# Swaps in a minibinder against a ToxN/AbiQ family toxin

The target was a type III toxin-antitoxin system ToxN/AbiQ family toxin from Anaerostipes.

Target sequence: MKRLKLYRMNPIYNEYLRETDKKVPYIKDEKENRPFIGVVFSIKELNYFAPLTSPKLKHQKMKNQIDFIKIKQGELGAINLNNMVPADLGTLYEINIENLPEESVAEKNYKNLLKNQISWCNANRDKIYNKAFKLYNKMTQNNVSEALQKRCCNFKELETAYIGFINSPEIDVAVTLETDVSLENLKETDRKLETLNIRSEEEKNQVRAEDLPIQAKEVTLEQPEHMKEQGINLDQDMEL

Starting binder: MRSIEELLRILELAIKFFKENKDNKKRNLRILAIQIQRIKKEMAENKDFESEETIEKQIKELKKAKKKIREFVK

This is the structural model for those sequences.
């Protein structure tokens, strides 16, 4: 098995996954960009990465469960397998622990925590893989318990979202970065659409008519439809 | 449902992410471009429900973010 490493998730990708499943951790700012450990599990060409937590007193008191792993009996936090997600090195960046800041006691303690977490995890790679594999299989069965469904991400839906993200239509990056955005362009597009609709309805109902231009061909920006059509799912947060 | 302000906040976080990690530069730029396109589409769809002052502020913020990306890749 490959050596485990720590990563930070691209915020755009993270929020894209959250549109599919709100159990994916939220990133409020840079300081709350939770590290992910991976690869904890692989299936076919999909690699899974799981978020880590900092240690809390409750971690030491928690019973063994299928959906998380206590790191050093909870002294070093936990691996939240219930929130593991598919990703790749284009959507994640490796954390270079040695380059982390050490200017304050809090920063030194955090750096040491990450060093100890990754060391423990690499000493326990087989355990981590086996629990991730069992959780994945249980969550992809037909008879998943309601309790586990509420705590755990929907891995199959996240896989569909991930595949859609990496296979999204080609976009002209240079044009996107260079094309100007103006209030006039936004107003012009909407005005043409409204004029066309009003004329169609009012001609049927014999209302005051204005001579309006025929609708011009659209000039549109291309966006992945997958990102536009995400639904809203209201789930409660799960404890570690 | 994401507000345009939230989409802009996410874009700014991702620009910082891009500047701190140069691996897969092409893919990171593509991801940034996807977000920019989404913000532009949302602004066009919602412009009649916002004041012109709010829309101008959103445009200013998007232009500023795009400039940061362009300057970094030069």

All structures were predicted, and whether a swap strengthened, weakened or maintained binding was likewise computed, not measured.

## Round 1: N to H at position 28

This swap scored above the starting design. Binder N28, in helix 2, had only grazed target N10 and G90. H28 hydrogen-bonded to target N10, Y93 and the backbone of L92, and packed against T91, L92 and Y93. A ring that can also hydrogen-bond probably suited this partly polar surface. The H28 design became the template.

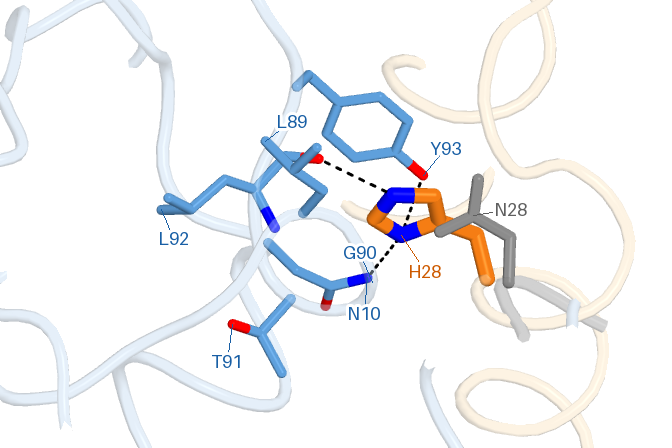
N to H at position 28 near target N10 and L89 to Y93, with the old side chain gray, the new one orange and target residues blue. These views use one predicted model apiece and draw its polar contacts as dashes; the text follows the consensus of the predictions, so the two can differ.

## Round 2: A to F at position 14, F to Y at position 17, R to N at position 27

The predicted effect was strongly negative. In the template, binder A14 lay against target P11 and I12, F17 against target R8, P11 and Y93, and R27 formed salt bridges with target D88 and D237. The variant had no reliable docked structure, so its contacts could not be read. Crowding at position 14 and lost charge at 27 were both plausible causes.

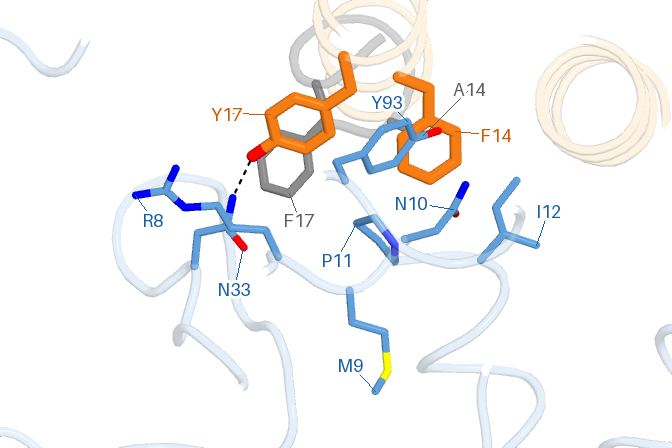
A to F at position 14 and F to Y at position 17, near target P11, I12 and Y93.

## Round 3: F to L at position 18, L to M at position 29, K to V at position 40

Together these swaps scored far below the template. Binder position 18 lost a faint contact with target Y93, M29 packed against target V173 as L29 had, and position 40 stayed marginal near target V181 and L186. Binder H28 no longer packed on target L92, but such small shifts did not explain so large a drop.

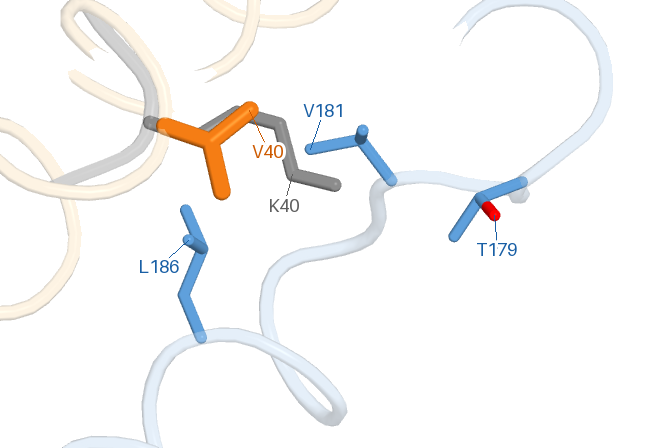
K to V at position 40, near target T179, V181 and L186.

## Round 4: I to Y at position 10, A to M at position 14, K to M at position 63

The modelled interface deteriorated severely, and no trustworthy binding arrangement emerged. Binder I10 and A14 had shared target P11 and I12, while K63, in helix 3, had formed a salt bridge with target D180. Enlarging two neighboring side chains on helix 1 may have overfilled their shared site, though no swap was isolated.

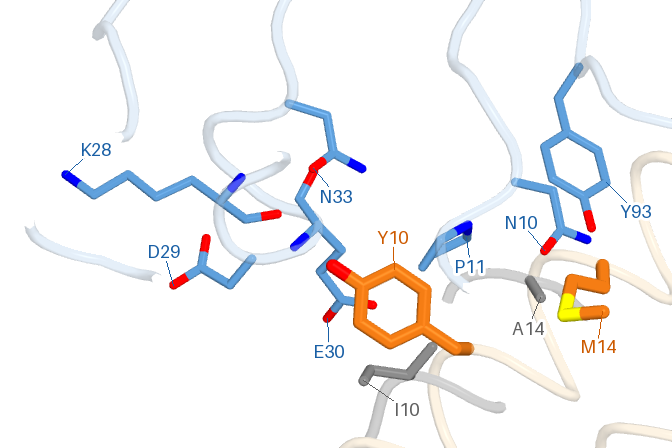
I to Y at position 10 and A to M at position 14, near target N10, P11 and D29.

## Round 5: R to S at position 27

Alone, this swap had a large negative predicted effect. Binder S27 hydrogen-bonded to target D88 and touched G90 and F165, but the salt bridges to target D88 and D237 were gone. The binder shifted, and its I10 and L13 came off target P11. A long, positive side chain near the acidic D88 seemed to help hold the whole binder in place.

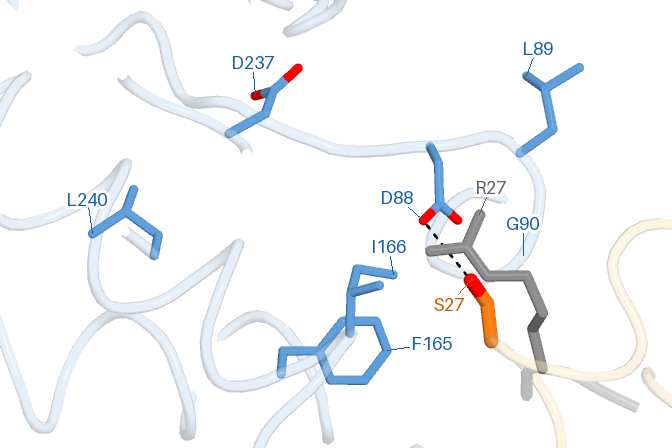
R to S at position 27, near target D88, G90, F165 and D237.

## Round 6: A to V at position 14, F to Y at position 18, I to S at position 59

The variant scored well below the template. Binder V14 added target N10 to its contacts with P11 and I12, while Y18 made no lasting contact. S59 traded packing on target V181, S182 and L186 for a hydrogen bond to the V181 backbone. Binder H28 lost its bond to target N10 and its packing on T91 and L92, perhaps because V14 intruded nearby.

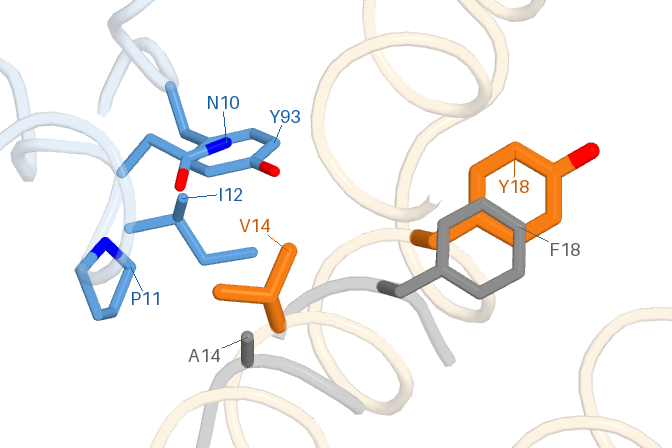
A to V at position 14 and F to Y at position 18, near target N10, P11, I12 and Y93.

## Round 7: A to I at position 14, R to S at position 27, I to L at position 31

The modelled interface deteriorated sharply. Binder I14 still touched target P11 and I12, and L31 kept the contacts of I31 with target N10, I12, T91 and F165 while adding Y13. S27 again lacked the salt bridges, and binder H28 lost its bond to target N10. Since S27 had been very costly alone, the other swaps could not be judged.

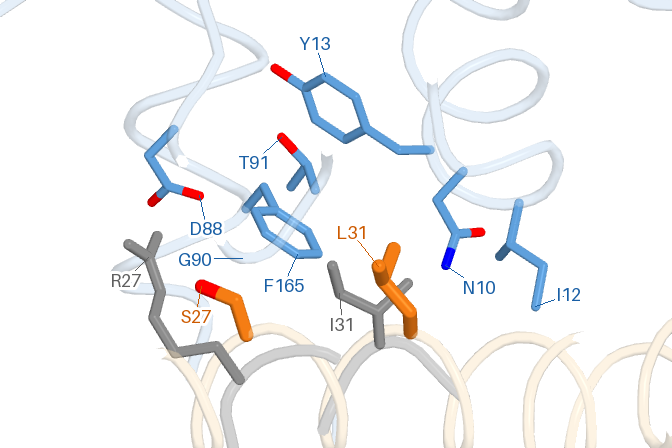
R to S at position 27 and I to L at position 31, near target I12, D88, T91 and F165.

## Round 8: L to E at position 13, N to D at position 21, K to E at position 63

These three acidic swaps had a strongly negative predicted effect. Binder E13 stayed on target P11 but now sat against the acidic D29, and D21 still touched target Y93. At binder position 63, a salt bridge with target D180 became a pairing of like charges. Repulsion was a reasonable explanation, and binder H28 also lost contacts with target N10, T91 and L92.

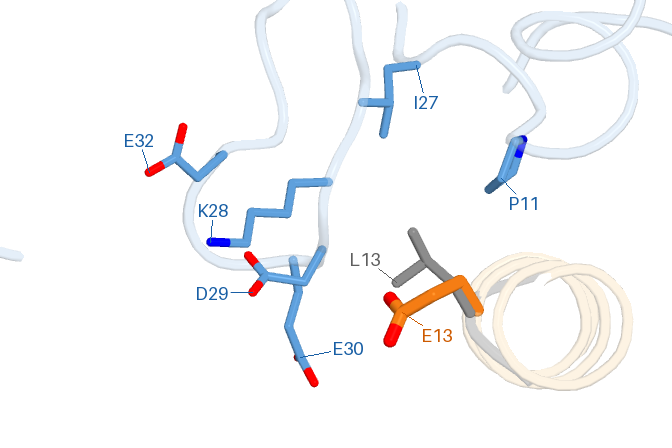
L to E at position 13, near target P11, D29, E30 and E32.

## Round 9: N to S at position 21, K to A at position 63, R to Y at position 70

This combination scored level with the template, which was retained. Binder S21 kept the contact with target Y93. A63 let go of target D180 and V181, and Y70 of target L177 and E178. Those helix 3 contacts, including the salt bridge, therefore appeared dispensable.

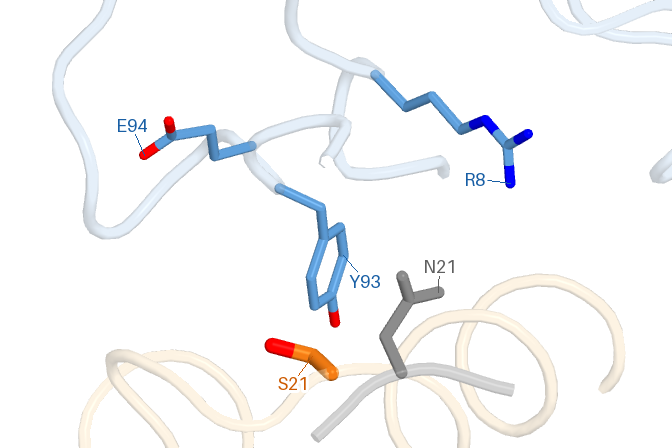
N to S at position 21, near target R8, Y93 and E94.

## Round 10: N to V at position 21

The predicted effect was neutral, and the template stayed. Binder V21, in the loop after helix 1, packed on target Y93 as N21 and S21 had. Binder H28 lost its hydrogen bond to that residue without evident cost. The loop contact apparently did not require a polar side chain.

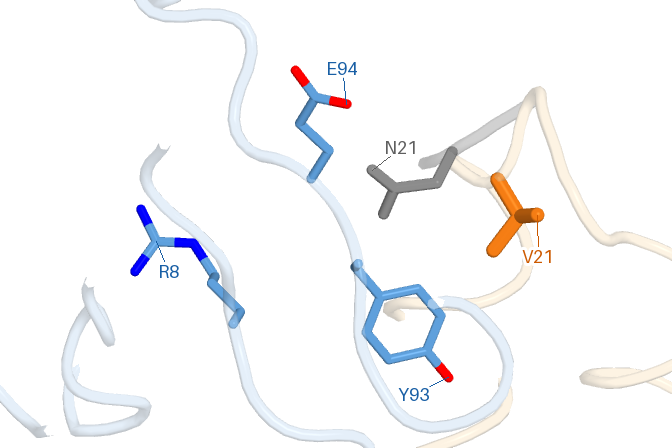
N to V at position 21, near target R8, Y93 and E94.

## Round 11: K to H at position 74

The modelled interface held steady, and the swap was not carried forward. Neither K nor H at the binder's C-terminus made a persistent contact with the target, which probably explained the indifference.

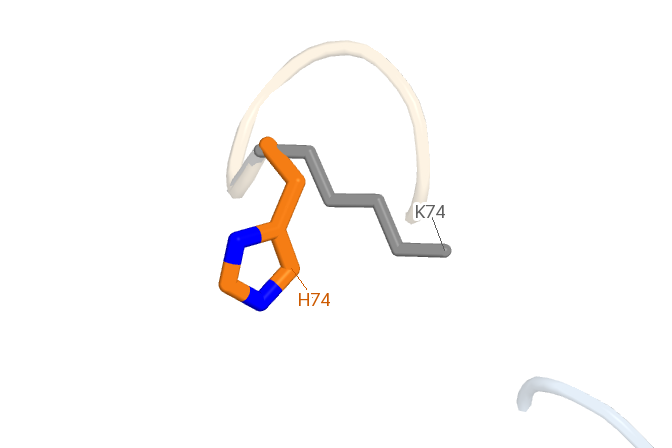
K to H at position 74, with the old binder overlaid on the new pose and no target residue close enough to draw.

## Round 12: R to L at position 9, F to Y at position 17, R to W at position 38

The design fell far below the template. Binder position 9 lost a slight contact with target I27, and Y17 left target R8, P11 and Y93 for Q223. W38 gave up the salt bridge with target E19 and lay on N10, P11 and Y93 instead. The binder had moved, pulling its I10 off target P11, I12 and E15. The large W38 may have favored this other placement.

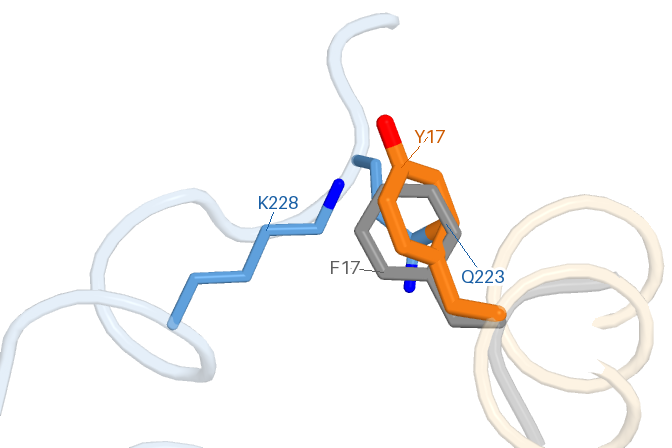
F to Y at position 17, near target Q223 and K228, with the old binder overlaid on the new pose.

## Round 13: I to V at position 59

Shortening this helix 3 side chain left predicted binding essentially unchanged, so I59 remained. Binder V59 kept contact with target V181 but no longer reached S182 or L186. A smaller hydrophobic residue seemed sufficient here.

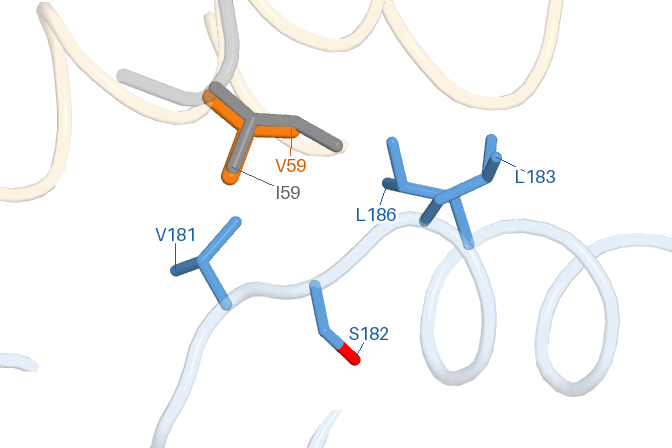
I to V at position 59, near target V181, S182, L183 and L186.

## Round 14: E to A at position 52

The swap scored on a par with the template and was not adopted. Neither E nor A at this helix 3 position touched the target consistently, so removing the charge had no evident partner to affect.

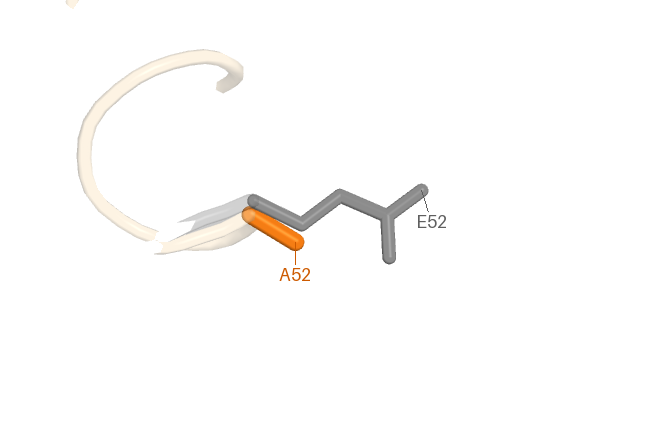
E to A at position 52, with the old binder overlaid on the new pose and no target residue close enough to draw.

## Round 15: F to M at position 17, Q to M at position 35, Q to K at position 37

The modelled interface improved. Binder M17 kept target P11 and Y93 and exchanged R8 for N33. M35 packed on target I12, as Q35 had. K37 kept target I171 but lost the packing and hydrogen bond with T176. Flexible M17 may have fitted better, or nonpolar M35 may have suited I12, but credit could not be divided. All three swaps joined H28 in the new template.

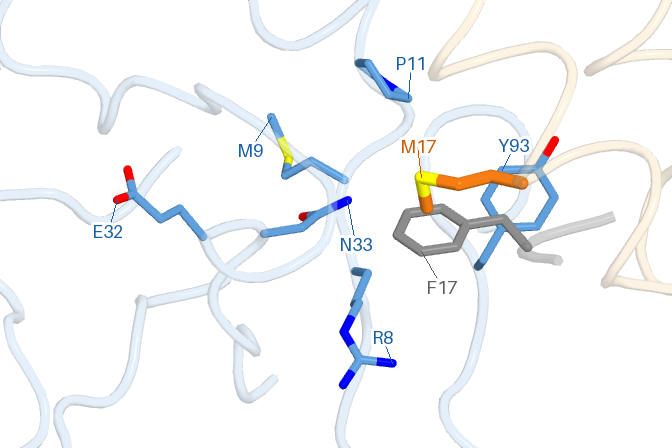
F to M at position 17, near target R8, P11, N33 and Y93.

## Round 16: R to K at position 27, K to R at position 47, E to I at position 52

The predicted effect was negligible, and the template was kept. Binder K27 still packed on target G90 but made no salt bridge with D88. R47 only brushed target L186, K187 and D190, where K47 had packed on K187, and I52 grazed target L183. Set beside round 5, this suggested that length or positive charge at position 27 mattered more than that particular salt bridge.

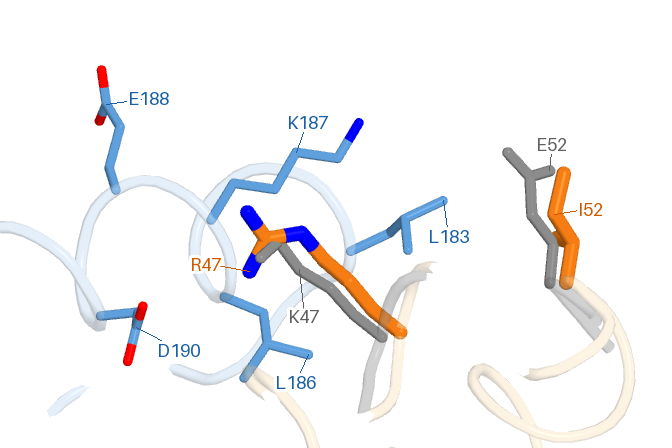
K to R at position 47 and E to I at position 52, near target L183, L186, K187 and D190.

## Round 17: H to F at position 28, K to E at position 63, R to K at position 70

These swaps scored far below the template. Binder F28 packed on target G90 and Y93 but could not make the hydrogen bonds of H28 to N10, Y93 and the L92 backbone. E63 again faced the like charge of target D180, and K70 kept only packing on target L177. Lost hydrogen bonds and repulsion were both likely contributors.

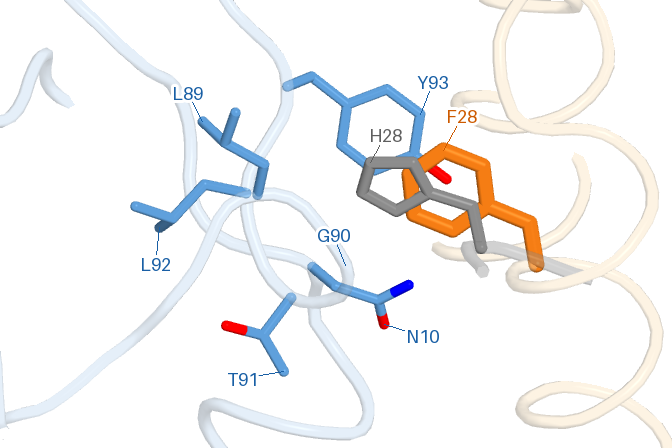
H to F at position 28, near target N10, G90, L92 and Y93.

## Round 18: R to A at position 30, A to Q at position 33, I to M at position 36

The predicted effect was negative. Binder R30 had hydrogen-bonded to the backbone of target S168 and P169, formed a salt bridge with E170 and packed on I171 and V173. A33 had rested on target V173 and T176, and I36 on T176. The binder shifted, and all three replacements made only glancing contacts. Removing the long R30 or crowding position 33 could each have unseated helix 2.

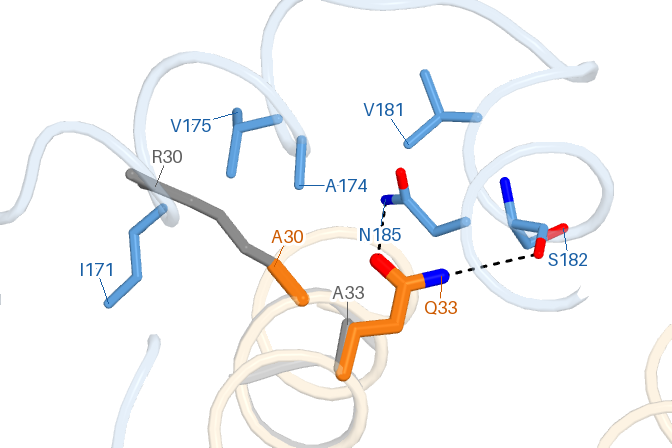
R to A at position 30 and A to Q at position 33, near target I171, A174 and V175, with the old binder overlaid on the new pose.

## The final design

The best design was the round 15 template, carrying H28, M17, M35 and K37. It scored far above the start, with a confidently predicted interface.

Final binder: MRSIEELLRILELAIKMFKENKDNKKRHLRILAIMIKRIKKEMAENKDFESEETIEKQIKELKKAKKKIREFVK

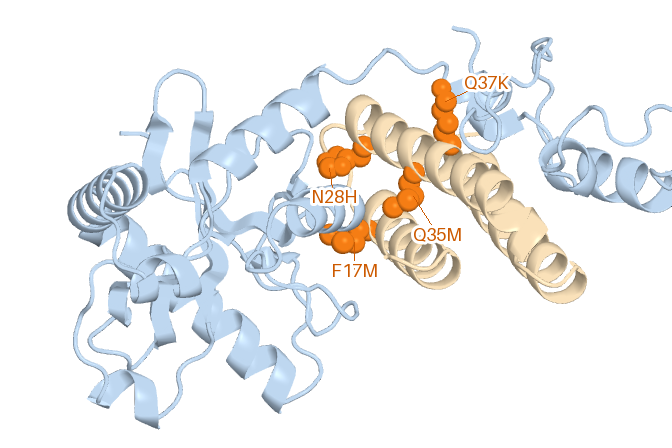
The final complex, with the target pale blue, the binder pale orange and side chains that differ from the start as orange spheres.

## What this target wants from a binder

The predictions favored an interface centered on target N10 to I12 and D88 to Y93. The clearest evidence supported H at binder position 28, able both to pack and to hydrogen-bond, and a long positive residue, R or K, at 27.

Around target P11 and I12, they favored nonpolar binder residues: I10, L13, M17, I31, M35 and a small A14. Helix 2 also held target S168 to T176 through R30, A33 and I36, and target E19 through R38. Support for these positions came from contacts and combined swaps, so it was less certain. Binder positions 21, 52, 70 and 74 were tolerant, and 59 accepted I or V.

The predictions argued against S at binder position 27. Larger residues at 14, Y at 17, F at 28 and acidic residues facing target D29 or D180 also looked best avoided, though each was tried only alongside other swaps.